# Side-chain changes in an antibody Fv directed at cytochrome c-551

The site on cytochrome c-551, a bacterial electron carrier, poses a problem of mixed chemistry. Its helices and loops place acidic side chains beside lysines, with small hydroxyl groups and nonpolar patches among them. A binder must cover this surface while providing partners for the polar groups it takes out of water.

Target sequence: MIIGVASLALVGACPAHAEVNAAQAQALMKANKCGRCHAPDKTKSGPSLKKIALEYKDDADAESKIITQMTTGPTVKLKDGSEEEHTIIKEKNPDKLKNLAQWILSH

Starting Fv: VH: QVQLVQSGAEVKKPGASVKVSCKASGYNFTSSLMHWVRQAPGQGLEWMGWILAIISQTNYAQKVQGRVTMTADTSTSTAYMDLRSLRSDDTAVYYCARLPQGGPKDVWGQGTTVTVSS VL: DIVMTQTPLSLSVTPGQPASISCKSSQSLQHEYFPTPFYWYLQKPGQPPQLLIYEVSNRASGVPDRFSGSGSGTDFTLKISRVEAEDVGIYYCMQNLRTPVTFGQGTKVEIK

Folding the sequences together gives this model.
């Protein structure tokens, strides 16, 4: 569940981020078998989650780009040089998609 | 076959509004960014913004912020761009486009000519 | 905003001769782990832009091998090894690293 809605606009203190629901994001990662290619800290056939977050640092469109990657299945090049279609996540709920993208970006 | 088909040419007076439609077929419209790009006569390409229907989010170029609304109807796979308070320098061909993001997928509509004149 | 600067803005080329177009970005477009989001388009008269080169150096489907792209960081080049009549039009570079998405000013290529 997302926290920090009511007081967000306020502040001199940084209420800046909605709280990411890590359990929800991890459940969605598991349900779509994302761990086959992505680990938090180590590159597998795909980049680590930390590498993904680093590449999107200071990108205002990072959330939308991650969501598009997961939902459209672009052709990607794997570590071994082969190509395949990226897995299409089965989730269509916008809040869950945003939460997963923000959880990835938090690494 | 992937294609984007836009609504027809428009002639408008200053101060009016225009709404251009863009019907997508042959790909996942709901989950792909839809960009709008315009080109004034004899000029280069100017990005106007994008919409991502699956999360109902838009991003508008600063020059048109406050005058543009981009919407999508996922049931008809149709994007709309509504530009208000038209000025003569809004005269352009307006394109909807799927621009590349990780790979070569790129599709442009045929363009919609909008002419703003007294 | 990332400014894309093309040179030259106009080329007049004898058929069969090479052409070269430069595009410089105001900021590095380089990623450490992702492909560089730099693209070349051709807009033929009366048509929408069409993708020629994606991610610096990859030809889009159906693009003849006389077109090649190269570069890194802030400096990119499109080369046409032998210009043909069908290559006439305006060439644009584009970056999609950061919004606003920006294009170069265009290079008009003509046959003389």
């Amino acid at each position: 569940m997302i926290i920090g809605v009511a007081s967000l606009a306020l502040v001199g203190a940084c209420p800046a981020h909605a709280e990411v629901n890590a359990a929800q994001a991890q459940a969605l990662m598991k349900a779509n078998k994302c761990g086959r290619c992505h680990a938090p800290d180590k590159t597998k056939s795909g980049p680590s989650l930390k590498k993904i977050a680093l590449e999107y640092k200071d990108d205002a469109d990072a959330e939308s780009k991650i969501i598009t990657q997961m939902t459209t299945g672009p052709t990607v090049k794997l570590k071994d040089g082969s190509e395949e279609e990226h897995t299409i996540i089965k989730e269509k709920n916008p809040d869950k998609l945003k939460n997963l993208a923000q959880w990835i970006l938090s690494h | 076959q992937v294609q984007l088909v836009q609504s027809g040419a428009e002639v408008k007076k200053p101060g009016a509004s225009v709404k251009v439609s863009c019907k997508a077929s042959g790909y996942n419209f709901t989950s792909s960014l839809m960009h709008w790009v315009r080109q004034a006569p004899g000029q280069g390409l100017e990005w106007m913004g994008w919409i991502l229907a699956i999360i109902s989010q838009t991003n508008y170029a600063q020059k048109v912020q406050g005058r543009v609304t981009m919407t999508a109807d996922t049931s008809t796979s149709t994007a709309y761009m509504d530009l208000r308070s038209l000025r003569s320098d809004d005269t352009a061909v307006y394109y909807c486009a799927r621009l590349p993001q990780g790979g070569p997928k790129d599709v442009w509509g045929q363009g919609t000519t909008v002419t703003v004149s007294s | 905003d990332i400014v894309m600067t093309q040179t030259p803005l106009s080329l007049s080329v004898t058929p069969g001769q090479p052409a070269s177009i430069s595009c410089k970005s105001s900021q590095s477009l380089q990623h450490e782990y992702f492909p560089t989001p730099f693209y070349w388009y051709l807009q033929k008269p009366g048509q929408p832009p069409q993708l020629l080169i994606y991610e610096v150096s990859n030809r889009a489907s159906g693009v003849p091998d006389r077109f090649s792209g190269s570069g890194s960081g802030t400096d990119f080049t499109l080369k046409i090894s032998r210009v043909e009549a069908e290559d006439v039009g305006i060439y644009y570079c584009m970056q999609n690293l950061r919004t606003p998405v920006t294009f170069g000013q265009g290079t008009k290529v003509e046959i003389k």

All structures and outcomes here are computed, with each verdict resting on a modelled interface and not an experiment. HC and LC mark the binder's heavy and light chains, each numbered sequentially. Every trial is made from, and compared with, the best design so far.

## 1. HC S31→D/S32→D/I55→P

HC S31→D/S32→D/I55→P is predicted to be severely damaging. Beforehand, HC S31 rests against target T71, HC S32 grazes target T68 and T72, and HC I55 lies against target I67, P94 and K98. The variant cannot be placed reliably. Burying carboxylates and constraining a loop with proline could both be costly, but their effects cannot be separated. The starting design stays.

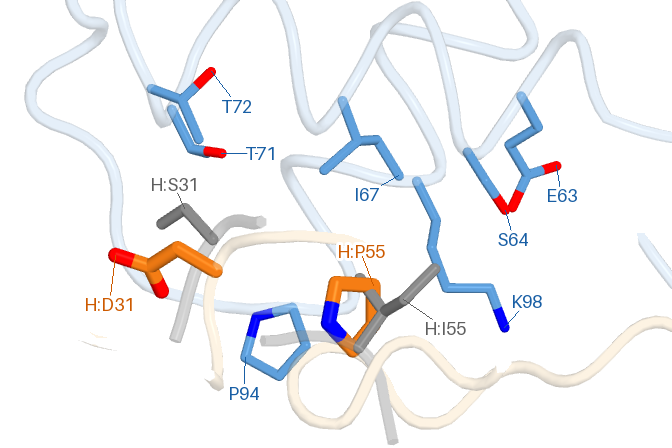
HC I55→P and S31→D are shown near target I67, T71, P94 and K98, with old side chains gray, new ones orange and target residues blue. The close-ups each come from a single predicted structure, whose polar contacts are dashed; the description keeps to bonds found in a majority of the models.

## 2. HC L33→F

Predicted binding is improved by HC L33→F. In CDR-H1, leucine only brushes target T68, whereas phenylalanine lies across target S64, K65 and T68. The broader ring probably fills space along this helix. HC I54 also gains contact with target T71, and HC I55 with target S64. The change is carried forward.

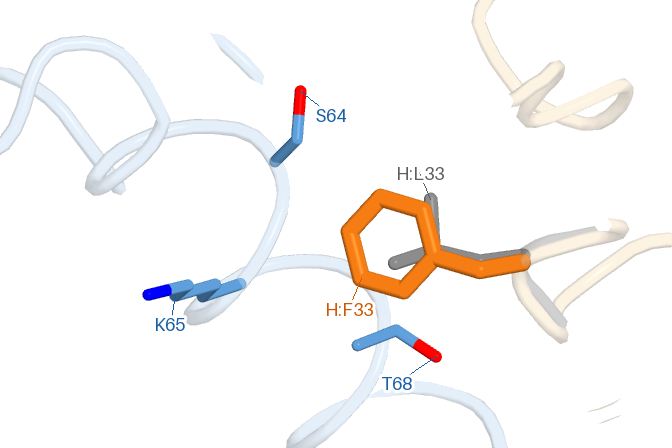
HC L33→F is shown with target S64, K65 and T68.

## 3. HC I54→Y

With HC I54→Y, predicted affinity decreases. This CDR-H2 isoleucine contacts target T71 and L97. Tyrosine keeps both, reaches target I67 and K92, and hydrogen-bonds to the K92 backbone. However, HC N28 loses its bond to the target T71 backbone, and packing is lost between HC S31 and target T71 and between HC I55 and target P94. The ring seems to gain its contacts at its neighbours' expense, and isoleucine stays.

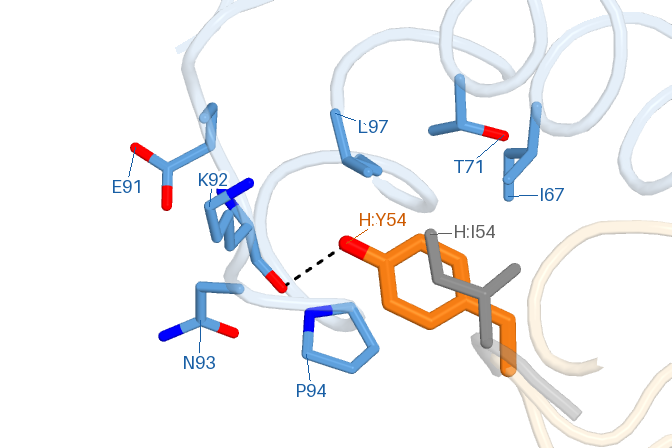
HC I54→Y is shown among target I67, T71, K92 and L97.

## 4. HC F33→P

HC F33→P is predicted to weaken binding. Proline still meets target T68 but gives up S64 and K65, and nearby hydrogen bonds rearrange. Like the earlier leucine, it appears to cover too little of the helix. Phenylalanine is retained.

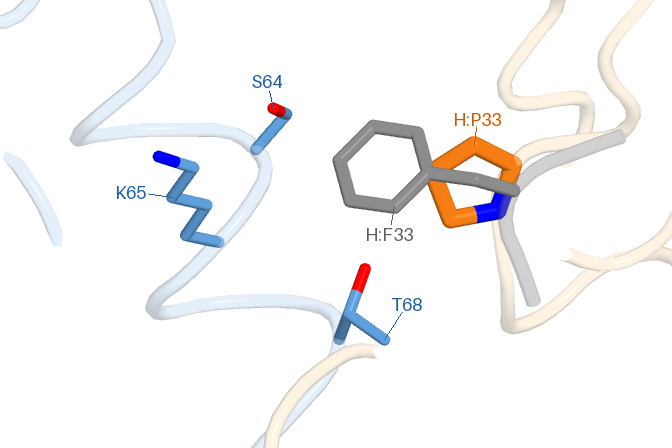
HC F33→P is shown beside target S64, K65 and T68.

## 5. HC I55→F

Predicted binding is weaker after HC I55→F. The ring keeps isoleucine's contacts with target I67, P94 and K98, but not S64. Neighbouring HC I54 trades target T71 and L97 for P94, and HC W50 loses target S64. Extra bulk probably disturbs the fit of CDR-H2, and the change is dropped.

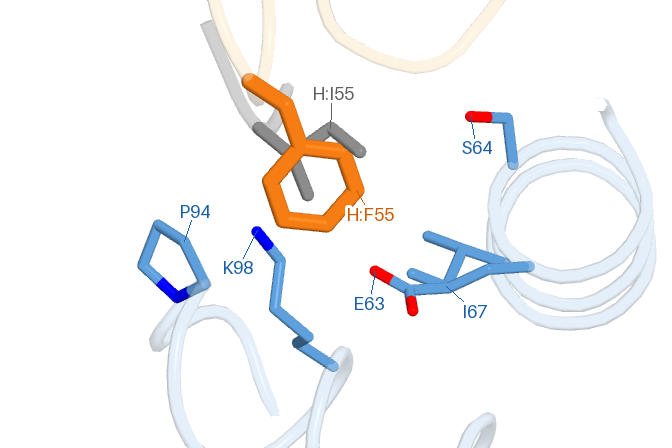
HC I55→F is shown with target S64, I67, P94 and K98.

## 6. HC S31→G

HC S31→G is predicted to strengthen binding. Serine hydrogen-bonds to target T68 through its backbone and to target T71 through its side chain. Glycine bonds to both threonines through backbone alone. Its small size or flexibility may let CDR-H1 settle more comfortably against the helix. The change is kept.

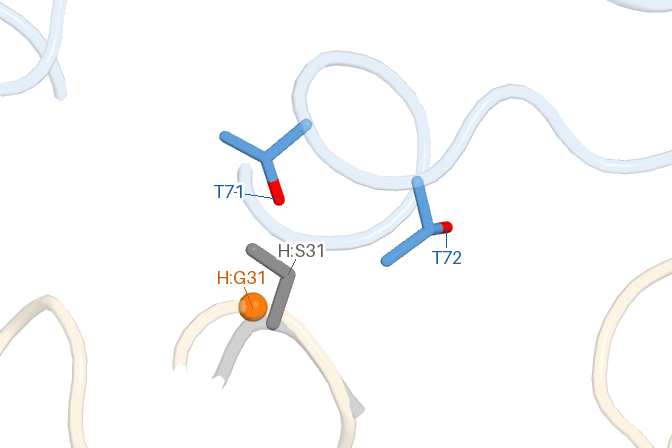
HC S31→G is shown near target T71 and T72.

## 7. LC R98→N

Predicted binding is reduced by LC R98→N. This CDR-L3 arginine lies against target D59, forms a salt bridge with it and hydrogen-bonds to the target K57 backbone. Asparagine makes only glancing contact with D59, presumably lacking the reach and charge for this acidic loop. Arginine stays.

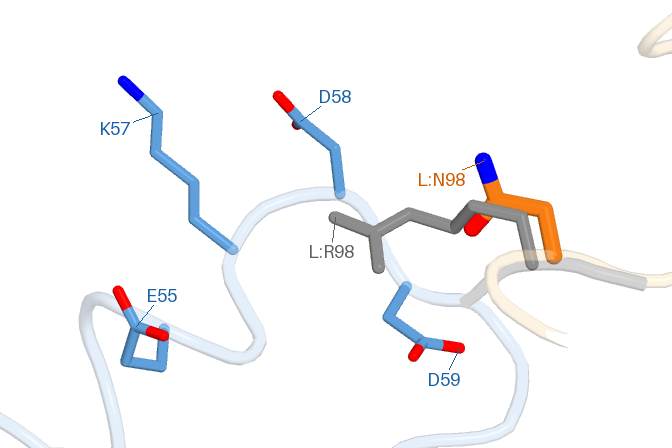
LC R98→N is shown beside target K57, D58 and D59.

## 8. LC H31→Y/E32→N/T99→S

Predicted affinity increases with LC H31→Y/E32→N/T99→S. In CDR-L1, LC E32 holds a negative charge close to target E55, whereas asparagine keeps the backbone bond to E55 and adds a side-chain bond. LC Y31 stays against E55 but lacks histidine's hydrogen bond. In CDR-L3, LC S99 keeps threonine's bond to target D61 without its packing. Relief of charge repulsion is a plausible explanation, although no change is tested alone. All three are carried forward.

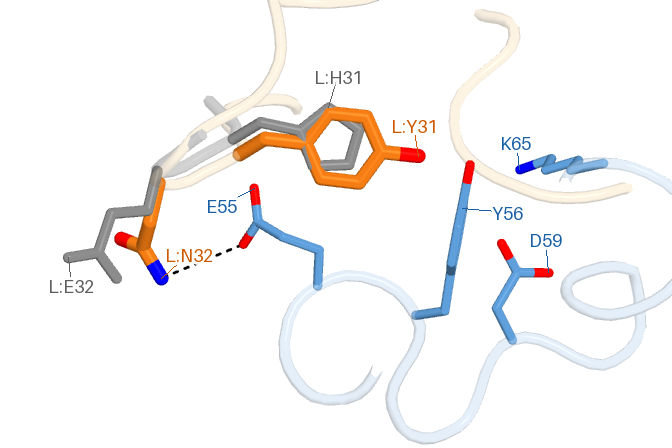
LC H31→Y and E32→N are shown with target E55 and Y56.

## 9. HC L52→N and LC Y33→F/S99→Y

Combining HC L52→N with LC Y33→F/S99→Y makes predicted binding much weaker. HC L52 rests on target S64, which asparagine only skims. LC F33 preserves tyrosine's contacts with target K51 and E55. LC Y99 lies against target D61 and K65 but forfeits serine's hydrogen bond to D61, while HC W50 also loses contact with D61. Disruption around target D61 and S64 may account for the result, though no single change can be blamed. None is kept.

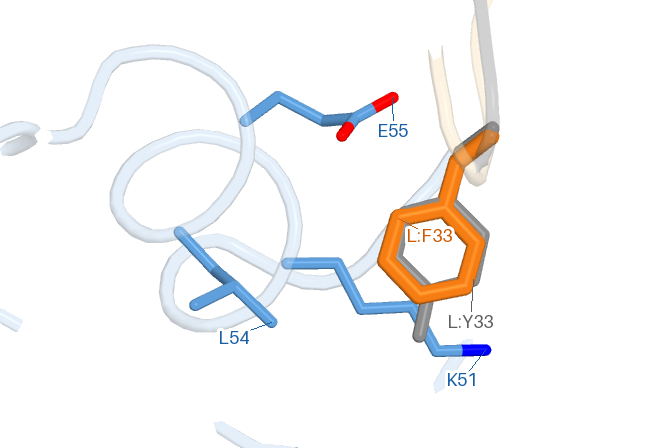
LC Y33→F is shown near target K51, L54 and E55.

## 10. HC T30→A

HC T30→A leaves predicted binding essentially unchanged. Neither residue makes a lasting contact with the target, which probably explains the tolerance at this CDR-H1 position. The best design so far keeps threonine.

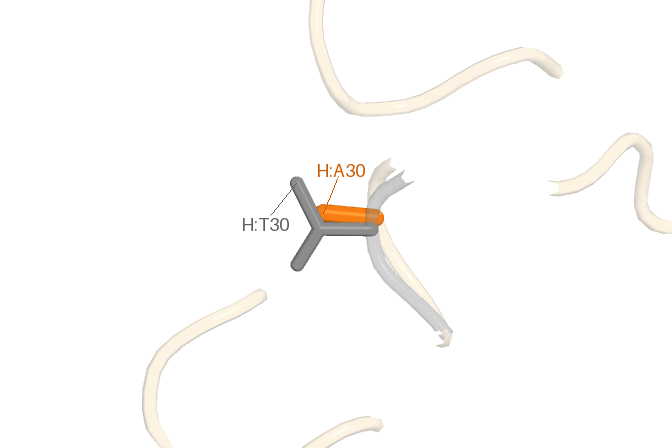
HC T30→A is shown with no target residue close enough to draw.

## 11. HC L52→D/I54→L and LC Y33→R

Predicted affinity decreases sharply with HC L52→D/I54→L and LC Y33→R. Before the changes, HC L52 contacts target S64, HC I54 meets target T71 and L97, and LC Y33 lies against target K51 and E55. No dependable arrangement emerges for the variant, so its contacts are unknown. Introducing charge at two packing positions, one beside a target lysine, is a possible cause. The changes are discarded.

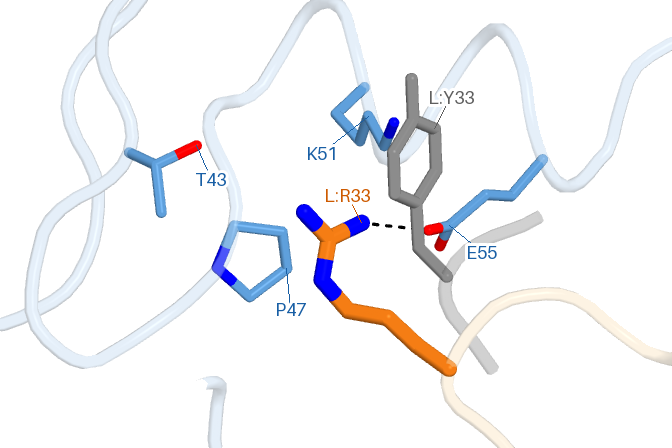
LC Y33→R is shown with target P47, K51 and E55.

## 12. LC L97→I/R98→N/S99→D

LC L97→I/R98→N/S99→D is predicted to weaken binding greatly. In the best design so far, this stretch of CDR-L3 hydrogen-bonds to target K65, D61 and the backbone of K57 and D58. The variant's placement is uncertain. LC R98→N is already unfavorable alone, and aspartate at LC 99 may add repulsion from target D61. The set is not retained.

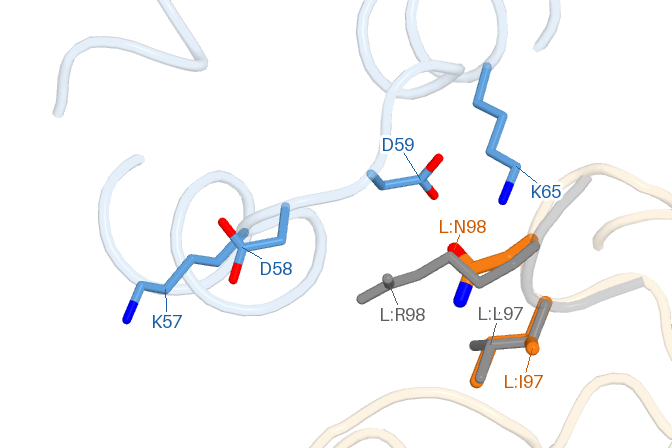
LC R98→N and L97→I are shown near target K57, D58, D59 and K65, with the variant overlaid on the earlier design's pose.

## 13. HC R98→F and LC Y33→R/R98→G

For HC R98→F with LC Y33→R/R98→G, predicted binding is greatly reduced. The change in CDR-H3 removes only a marginal contact with target T72. LC R33 still meets target E55 but loses the backbone bond to it and brings positive charge near target K51. LC G98 gives up arginine's hold on target K57, D58 and D59. Elsewhere, HC W50 loses target D61 and S64. Repulsion and lost anchoring may both contribute, and none of the changes is kept.

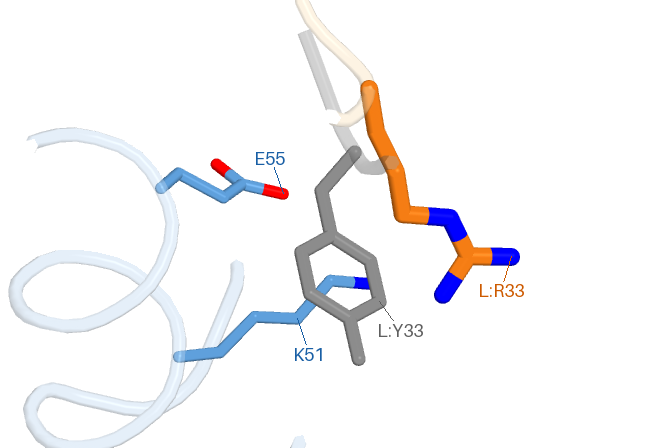
LC Y33→R is shown beside target K51 and E55.

## 14. LC L97→R

LC L97→R is predicted to be tolerated, with binding about the same. Both residues bond to target K65 through their backbone, which may be why the side chain matters little. HC Q101 gains contact with target K65 while LC R98 loses its packing against target D59. Leucine stays.

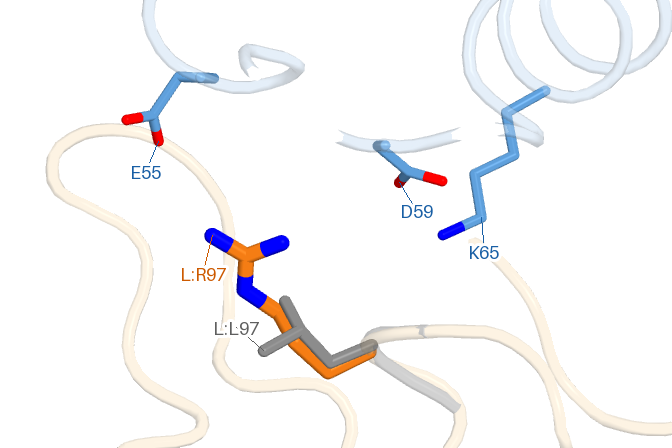
LC L97→R is shown with target E55, D59 and K65.

## 15. HC L52→T and LC N96→R/R98→N

HC L52→T with LC N96→R/R98→N is predicted to be damaging. HC T52 has only slight contact with target S64, and LC N98 again loses arginine's bonds to the target loop. LC R96 turns a faint contact with target K65 into a backbone hydrogen bond, and other bonds form elsewhere. These gains apparently do not offset the losses, though individual contributions are unresolved. The changes are dropped.

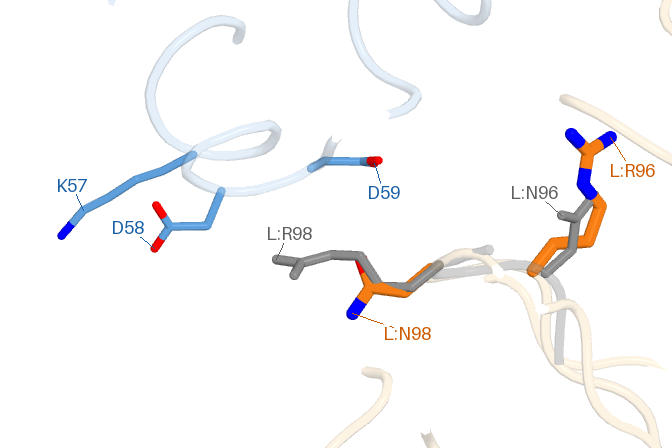
LC R98→N and N96→R are shown near target K57, D58 and D59.

## The best design and what the target favors

The best design overall comes from trial 8 and carries HC S31→G/L33→F and LC H31→Y/E32→N/T99→S. Its predicted binding is much stronger than that of the start, and its interface is modelled with confidence.

Final sequence: VH: QVQLVQSGAEVKKPGASVKVSCKASGYNFTGSFMHWVRQAPGQGLEWMGWILAIISQTNYAQKVQGRVTMTADTSTSTAYMDLRSLRSDDTAVYYCARLPQGGPKDVWGQGTTVTVSS VL: DIVMTQTPLSLSVTPGQPASISCKSSQSLQYNYFPTPFYWYLQKPGQPPQLLIYEVSNRASGVPDRFSGSGSGTDFTLKISRVEAEDVGIYYCMQNLRSPVTFGQGTKVEIK

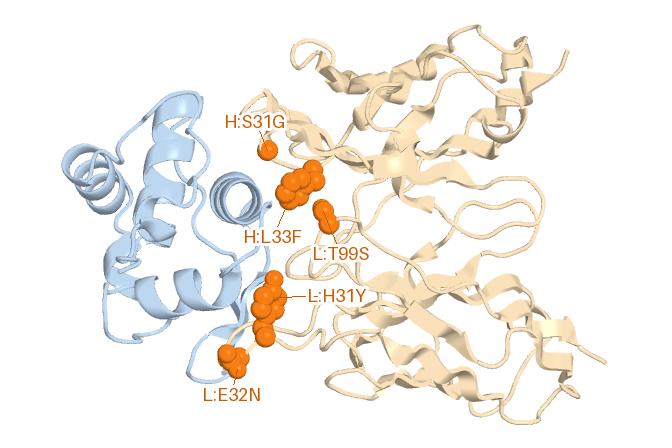
The final complex is shown with the target pale blue, the binder pale orange and side chains that differ from the start as orange spheres.

Along the target helix from D61 to T71, the predictions favor closely matched sizes: phenylalanine at HC 33, glycine at HC 31 for backbone bonding, and nonpolar HC W50 and L52 against target S64. HC N28 and N59 add hydrogen bonds at either end. At HC 54 and 55, facing target I67, P94 and L97, isoleucine is preferred to the aromatic residues tried.

In the light chain, the predictions favor arginine at LC 98 for the target's acidic loop. With less direct support, they also favor a small hydroxyl side chain at LC 99 for target D61, and a neutral hydrogen-bonding residue at LC 32 among the aromatics around target E55. HC 30 and LC 97 tolerate the replacements tried.

The predictions argue against enlarging HC 54 or 55 and against shortening LC 98. Combined changes further suggest avoiding polar residues at HC 52 and like charges near target K51, E55 or D61.